The starting design is a helical minibinder of 89 residues, set against a resolvase/invertase-type recombinase catalytic domain-containing protein from Erysipelotrichaceae.

Target sequence: MDSKLNIWIHCRVTNESERILLEYQKNKVLEFLDDMNVRIIGVSQEVNAGRDPHTRALDTIKIHAQRGDLDVVIVTDKTRLLVSEERFQEFKLICEMYNVQIIDLQEGERFFQDFVLRICS

Starting binder: MEELKEALQQIMAYMRELKRLERAGRRGRRYREIERQLYEAARRFLELIEEGEYSDDLRERGYSRRQAEIALQFGLPSYFRNYKREKRQ

Modelled complex:
């Protein structure tokens, strides 16, 4: 393997009282990434309800995806990006258009299994 | 492309065996041997992608070479992490 994967870490909590959990989410992702050949190009931390797909952080992620700067957006779970399944799938589709994969720490092995099915079918 | 499919099938077989041993509470020598074999199979898969002309075939199925690498590295992190720690010692 000759190049690092470019990673964006995204964290979100709903309420200001939960703000300390932003660092917890970031650290869980960093622990997961330990020993991996990655380059962290950005970290975003938001306090909002997770209903707006056009926050500064999400727009910044889309800009990096469009520039080709980004390989992976990683979150502790997909609701850190958007709480609506429909909004999440729309955001995911945009990222995938630019070859950016969203990784949810709770779905890691399933992501590989889906990849195997697509390749072996 | 058959080599690529065979490599992935072998990775899946090792993953299934590791899960079986985990459910049985057996994390001894057999478990560590399968972890090692999984790591080597994953390395072989990545070498096939880098050295072979599979990028067009992957693209036809909706994947770049980069995405294939992502799927492997992010889908198997616990198994790779354990093996890497043992290798460093």
């Amino acid at each position: 393997m000759d190049s690092k994967l470019n990673i964006w870490i995204h964290c979100r909590v709903t309420n200001e009282s939960e703000r300390i959990l932003l660092e917890y989410q970031k650290n869980k992702v960093l622990e997961f990434l330990d020993d991996m050949n990655v380059r962290i190009i950005g970290v975003s931390q938001e306090v909002n309800a997770g209903r707006d797909p056009h926050t500064r952080a999400l727009d910044t992620i889309k800009i990096h995806a469009q520039r080709g700067d980004l390989d992976v957006v990683i979150v502790t779970d997909k609701t850190r990006l958007l709480v609506s399944e429909e909004r999440f799938q729309e955001f995911k589709l945009i990222c995938e258009m630019y070859n950016v994969q969203i990784i949810d720490l709770q779905e890691g092995e399933r992501f590989f299994q889906d990849f195997v099915l697509r390749i072996c079918s | 492309m058959e080599e690529l499919k065979e490599a992935l099938q072998q990775i899946m077989a090792y993953m299934r065996e590791l899960k079986r041993l985990e459910r049985a509470g057996r994390r001894g020598r057999r478990y560590r041997e399968i972890e090692r074999q999984l790591y080597e199979a994953a390395r072989r898969f990545l070498e096939l992608i880098e050295e072979g002309e599979y990028s067009d075939d992957l693209r036809e199925r909706g994947y770049s070479r980069r995405q294939a690498e992502i799927a492997l590295q992010f889908g198997l992190p616990s198994y790779f992490r354990n093996y890497k720690r043992e290798k460093r010692q």

The binder's first helix lies along the target helix that bears F112, V116 and C120. Its fourth helix covers a neighbouring hydrophobic patch around target L5, F32 and V72, with basic side chains reaching target D35 and D71. All structures and outcomes here are computed, not measured. Each variant is compared with the reference, the best design up to that point.

## Position 84

What does K84->R do? This lysine in the fourth helix rests against target D35 and hydrogen-bonds to its backbone. The modelled interface improves, and the variant becomes the reference. Arginine keeps the backbone bond. Its several donor groups may suit this exposed loop, though no new contact explains the gain.

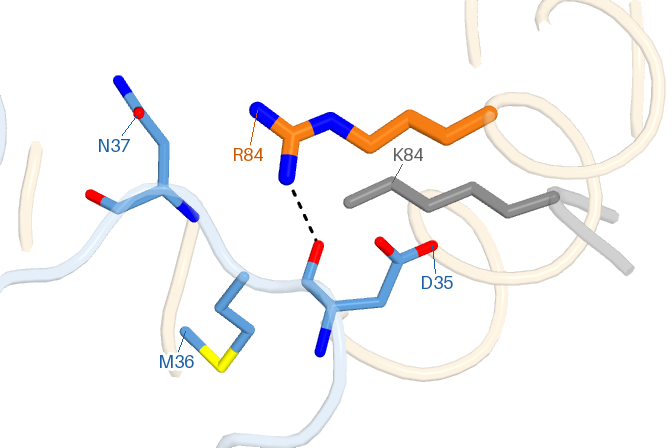
K84->R beside target D35, M36 and N37, with the old side chain gray, the new one orange and target residues blue. These views use one predicted model apiece and draw its polar contacts as dashes; some don't hold up in repeat predictions, and the text doesn't count them.

## Position 5

How does the similar swap K5->R fare in the first helix? The lysine lies against target I119 and C120. Here the modelled interface deteriorates, and no reliable pose emerges. The charge is unchanged, so arginine's broader tip may be the difficulty.

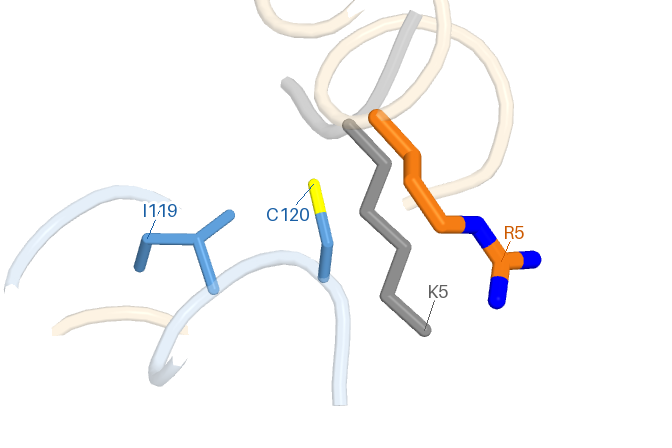
K5->R with target I119 and C120.

## Positions 70, 75 and 77

What comes of I70->Y/G75->R/P77->M in the fourth helix? I70 sits among target L5, D71, V72, Q101 and I103, G75 grazes target G108, E109 and F112, and P77 meets target F32. The modelled interface deteriorates sharply, leaving the binder's placement uncertain. All three side chains grow, so crowding is plausible, but no single swap can be blamed.

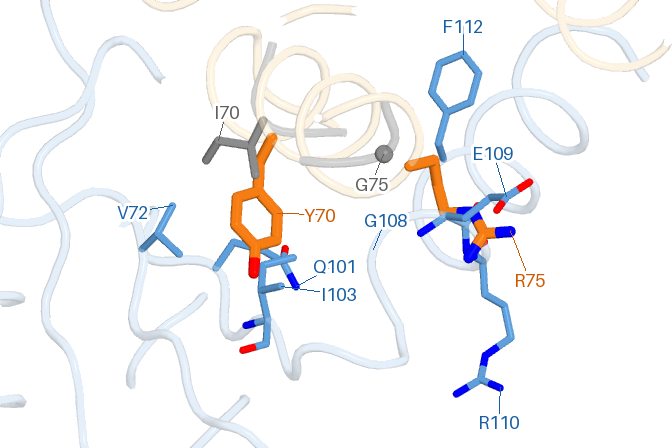
I70->Y/G75->R laid onto the earlier pose, near target V72, Q101, I103, G108, E109 and F112.

## Position 9

What is the effect of Q9->D? This first-helix glutamine only brushes target C120. The result is a large deterioration of the modelled interface, with no dependable pose. So faint a contact does not explain it, although aspartate adds a charge and is a poor helix former.

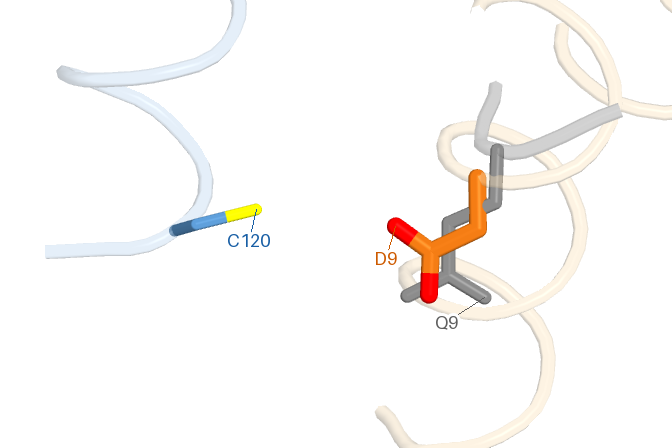
Q9->D near target C120.

## Positions 66, 71 and 74

What happens with R66->N/A71->W/F74->I? R66 forms a salt bridge with target D71 and hydrogen bonds to target S3 and K4. A71 faces target F111 and F115, while F74 nestles among target I7, F32, L33, M36, V72, I74 and I103. The modelled interface deteriorates greatly and the pose is unresolved. Lost charge, added bulk and a missing ring could each contribute.

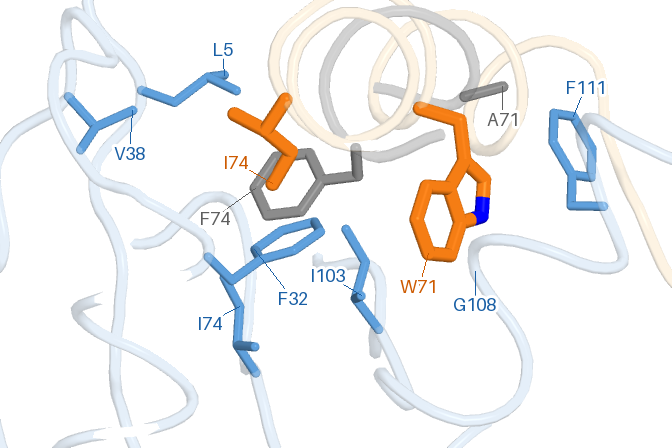
F74->I/A71->W with target L5, F32, I74, I103 and F111.

## Position 11

How does the first helix take I11->N? The isoleucine presses against target F112. A steep deterioration of the modelled interface follows, without a trustworthy pose. A polar amide is probably a poor partner for that aromatic ring.

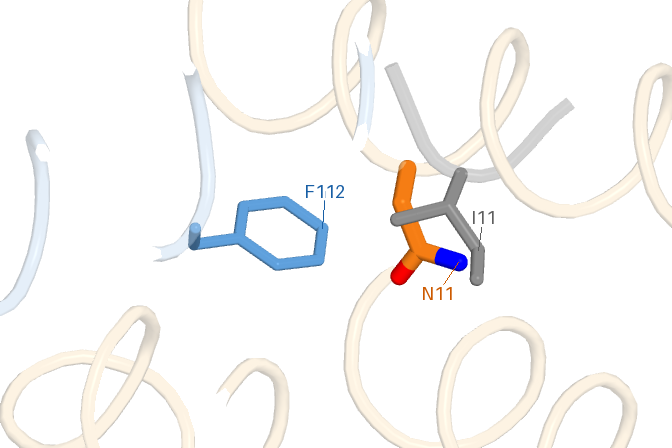
I11->N beside target F112.

## Position 50

What does E50->F bring to the second helix? The glutamate touches target M1 and hydrogen-bonds to its backbone. The modelled interface deteriorates, and the binder cannot be placed with confidence. Phenylalanine cannot make that bond and may be left exposed.

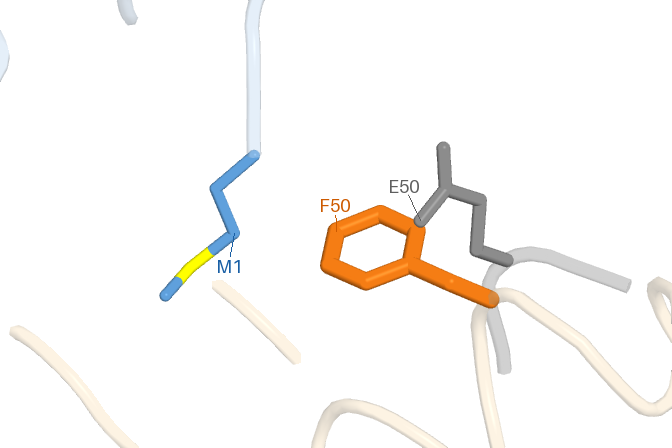
E50->F near target M1.

## Position 66

What follows from R66->K? Besides pairing with target D71 and touching target L5, the arginine hydrogen-bonds to target S3 and the backbone of K4. The modelled interface deteriorates. Lysine retains the salt bridge and the packing but loses both hydrogen bonds, suggesting that charge is only part of arginine's job.

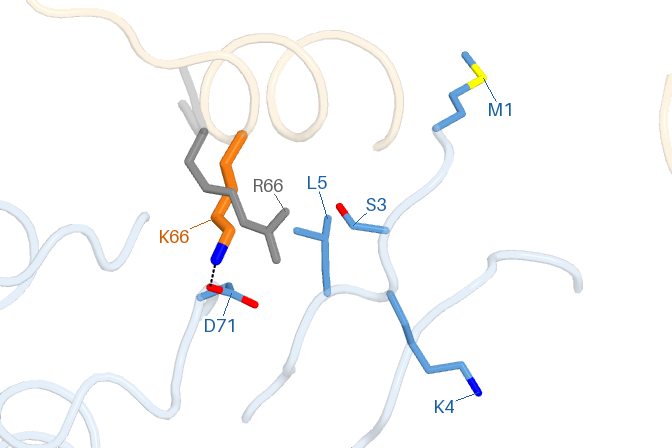
R66->K with target S3, K4, L5 and D71.

## Positions 8, 70 and 73

How does L8->E/I70->M/Q73->R turn out? L8 lies across target F112, F115, V116, I119 and C120. I70 fills the patch around target V72 and I103, and Q73 skims target L5, M36 and N37. The modelled interface deteriorates severely, and no credible pose remains. Burying glutamate at position 8 is a likely cost, though the swaps are not separated.

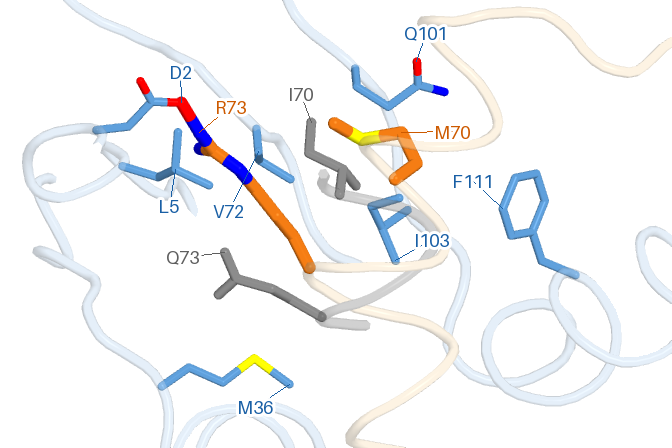
I70->M/Q73->R near target L5, M36, V72, Q101 and I103.

## Position 81

What does R81->A change? In the reference, this fourth-helix arginine makes only glancing contact with target E31, F32, D34 and D35. The modelled interface improves, so the swap joins K84->R in the reference.

Alanine has no lasting target contact. Elsewhere, binder L4 gains target I119, while binder L8, F45 and L58 lose contacts along the same target helix. These shifts do not clearly explain the gain, but a helix-favoring alanine may serve better than a long, loosely engaged side chain.

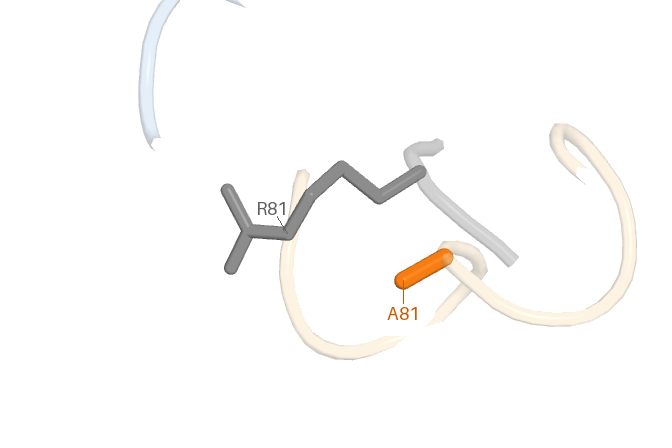
R81->A with the old binder laid onto the new pose and no target residue close enough to draw.

## Position 61

How does R61->Y play out in the third helix? The arginine rests on target I119 and hydrogen-bonds to the backbone of target I119 and S121. The modelled interface deteriorates markedly. Tyrosine still touches I119, but a backbone hydrogen bond to target R118 replaces the earlier bonds. Arginine is probably better at capping the exposed carbonyls where the target helix ends.

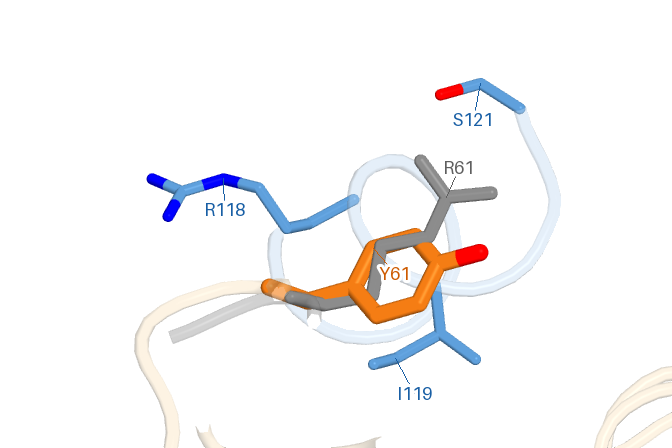
R61->Y with target R118, I119 and S121.

## Position 5 with alanine at 81

What does K5->R do in the updated reference? The lysine now touches just target C120. This time the modelled interface deteriorates heavily, again with no reliable pose. The repeat suggests that lysine's slimmer shape suits this spot better.

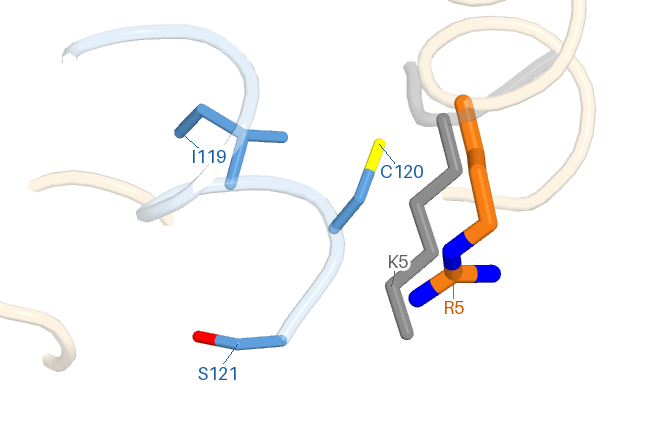
K5->R near target I119, C120 and S121.

## Positions 5, 12 and 69

What results from K5->M/M12->Q/E69->Y? K5 contacts target C120, M12 covers target F112 and V116, and E69 leans on target L5. There is a large deterioration in the modelled interface. The new residues at 5 and 69 keep their partners, but Q12 only grazes target V116 and C120, and binder L8 loses target F112. Thinner hydrophobic cover may be responsible, although M12->Q is not tested alone.

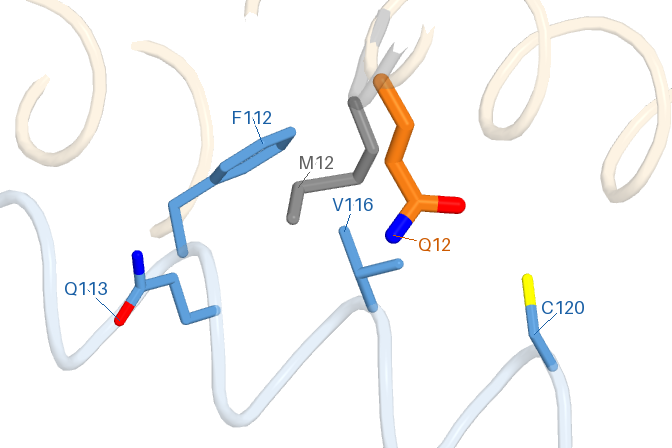
M12->Q with target F112, Q113, V116 and C120.

## Position 74

What about F74->M? The ring occupies a pocket lined by target L5, I7, F32, L33, M36, V72, I74 and I103. The modelled interface deteriorates substantially. Methionine still reaches target F32, M36, I74 and I103 but loses the rest. Being hydrophobic seems insufficient here, as the pocket appears to need a ring's breadth.

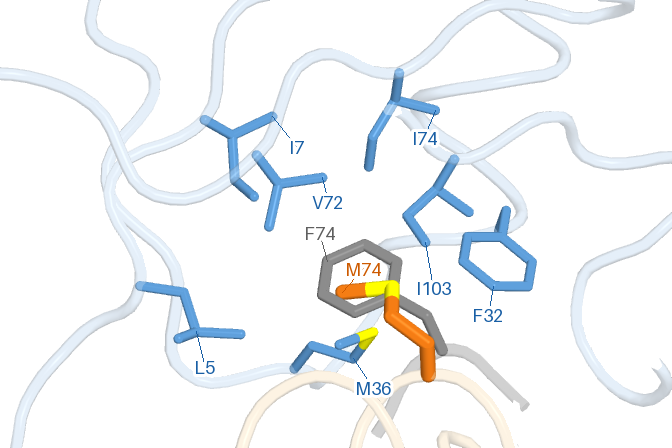
F74->M among target L5, I7, F32, M36, V72, I74 and I103.

## Positions 22, 73 and 79

Where does E22->L/Q73->V/Y79->I lead? E22 has no persistent target contact, Q73 lightly touches target L5 and M36 to V38, and Y79 hydrogen-bonds to target E109. The modelled interface deteriorates badly, and the pose becomes uncertain. Losing the tyrosine's bond could matter, as could adding two beta-branched residues to one helix.

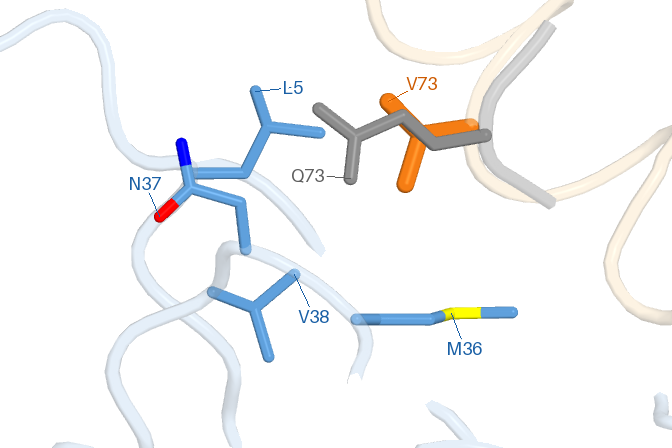
Q73->V near target L5, M36, N37 and V38.

## Position 15

What does M15->F do? This first-helix methionine lies against target E109 and F112. The modelled interface deteriorates. Phenylalanine keeps both partners and adds target Q113, but binder L8 loses target F112 and binder R88 no longer rests on target D35. The ring may gain its contact at the expense of others.

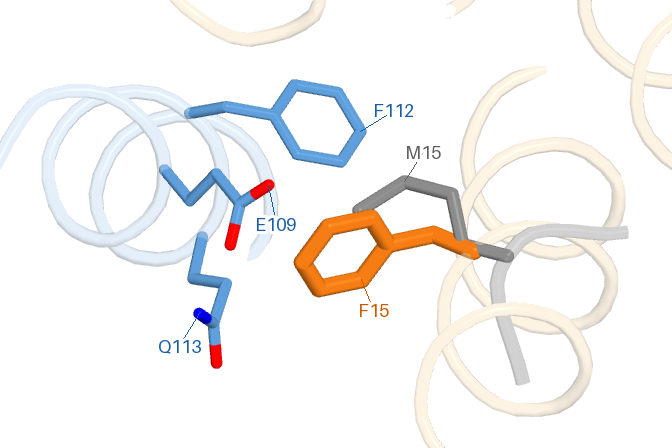
M15->F with target E109, F112 and Q113.

## Positions 15, 69 and 77

And what of M15->F/E69->Q/P77->A? M15 meets target E109 and F112, E69 touches target L5, and P77 sits against target F32. The modelled interface improves greatly, and all three swaps enter the reference.

F15 again reaches target Q113, Q69 adds a hydrogen bond to the backbone of target S3, and A77 keeps target F32. Binder Q9 gains target C120, and binder R84 regains its backbone bond to target D35. Since M15->F alone is unfavorable, the gain depends on one or both of its companions. Glutamine supplies a donor that glutamate lacks, and replacing proline may steady the helix, but their shares are unknown.

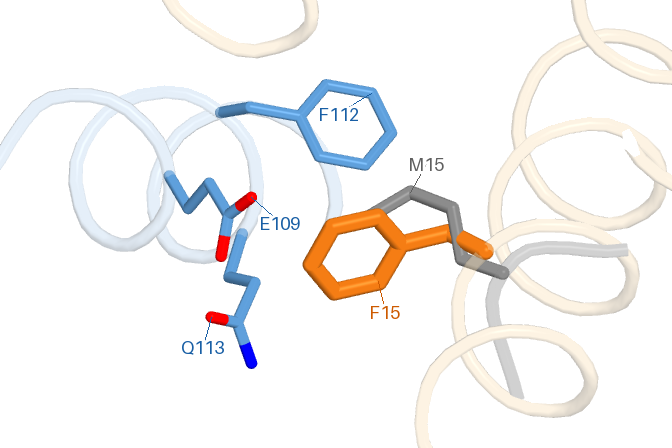
M15->F with target E109, F112 and Q113.

## Position 66 in the current reference

How does R66->S fare? The arginine now lies against target L5 and forms its salt bridge with target D71. The modelled interface deteriorates strongly. Serine scarcely reaches L5 and loses D71, and new salt bridges from binder R84 and R88 to target D35 and D34 do not compensate. As the lysine variant also suggests, this site seems to reward arginine's reach and charged tip together.

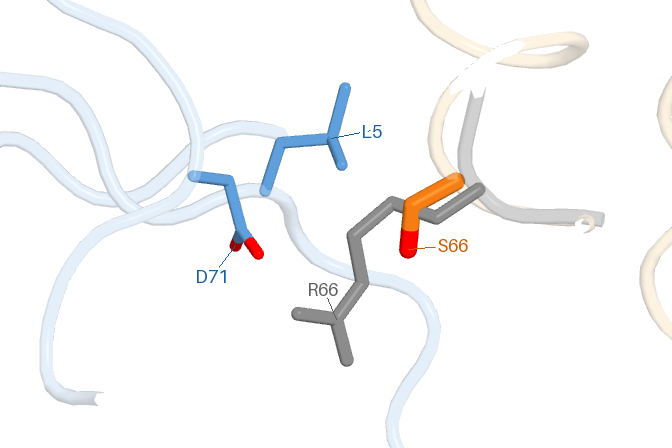
R66->S with target L5 and D71.

## Position 11 in the current reference

What happens with I11->L? The isoleucine still rests on target F112. A large deterioration of the modelled interface results. Leucine contacts target V116 instead, binder M12 and F15 find new partners, and binder L4, K5 and L8 each lose one. The first helix appears to shift. Together with the asparagine variant, this suggests that shape matters here as well as hydrophobicity.

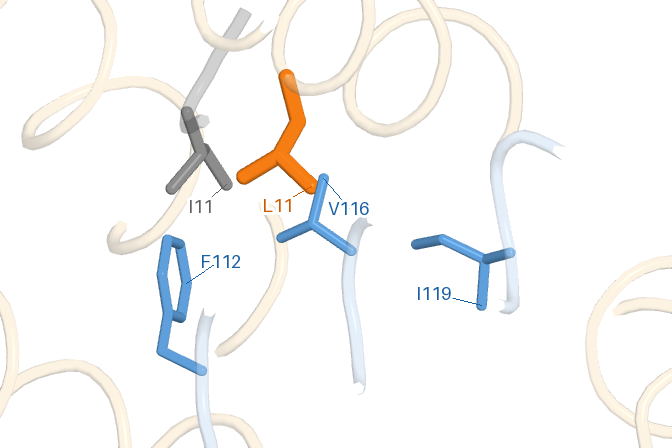
I11->L near target F112, V116 and I119.

## The resulting design

The best design overall carries M15->F/E69->Q/P77->A/R81->A/K84->R. Its modelled interface is greatly improved over the start and is predicted with confidence.

Final binder: MEELKEALQQIMAYFRELKRLERAGRRGRRYREIERQLYEAARRFLELIEEGEYSDDLRERGYSRRQAQIALQFGLASYFANYRREKRQ

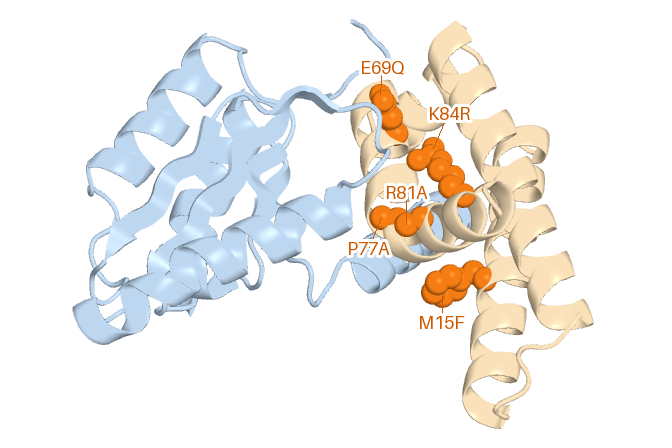
The whole final complex, with the target pale blue, the binder pale orange and side chains that differ from the start as orange spheres.

What does this target want from a binder? The predictions favor close-fitting hydrophobic side chains on two surfaces. Binder L8, I11 and M12 cover the target helix from F112 to I119, while binder I70 and the ring of F74 fill the patch around target V72 and I103. Around these, they favor arginine at binder position 61 for the target helix's end, at 66 for target D71 and at 84 for the backbone of target D35. Alanine suits binder position 81, while F15 is favored only in the company of Q69 and A77.

The predictions argue against shortening binder R66, removing the ring at 74, or introducing arginine at 5, aspartate at 9, phenylalanine at 50 or tyrosine at 61. They also disfavor both asparagine and leucine at 11, where even a swap between isomers disturbs the modelled fit.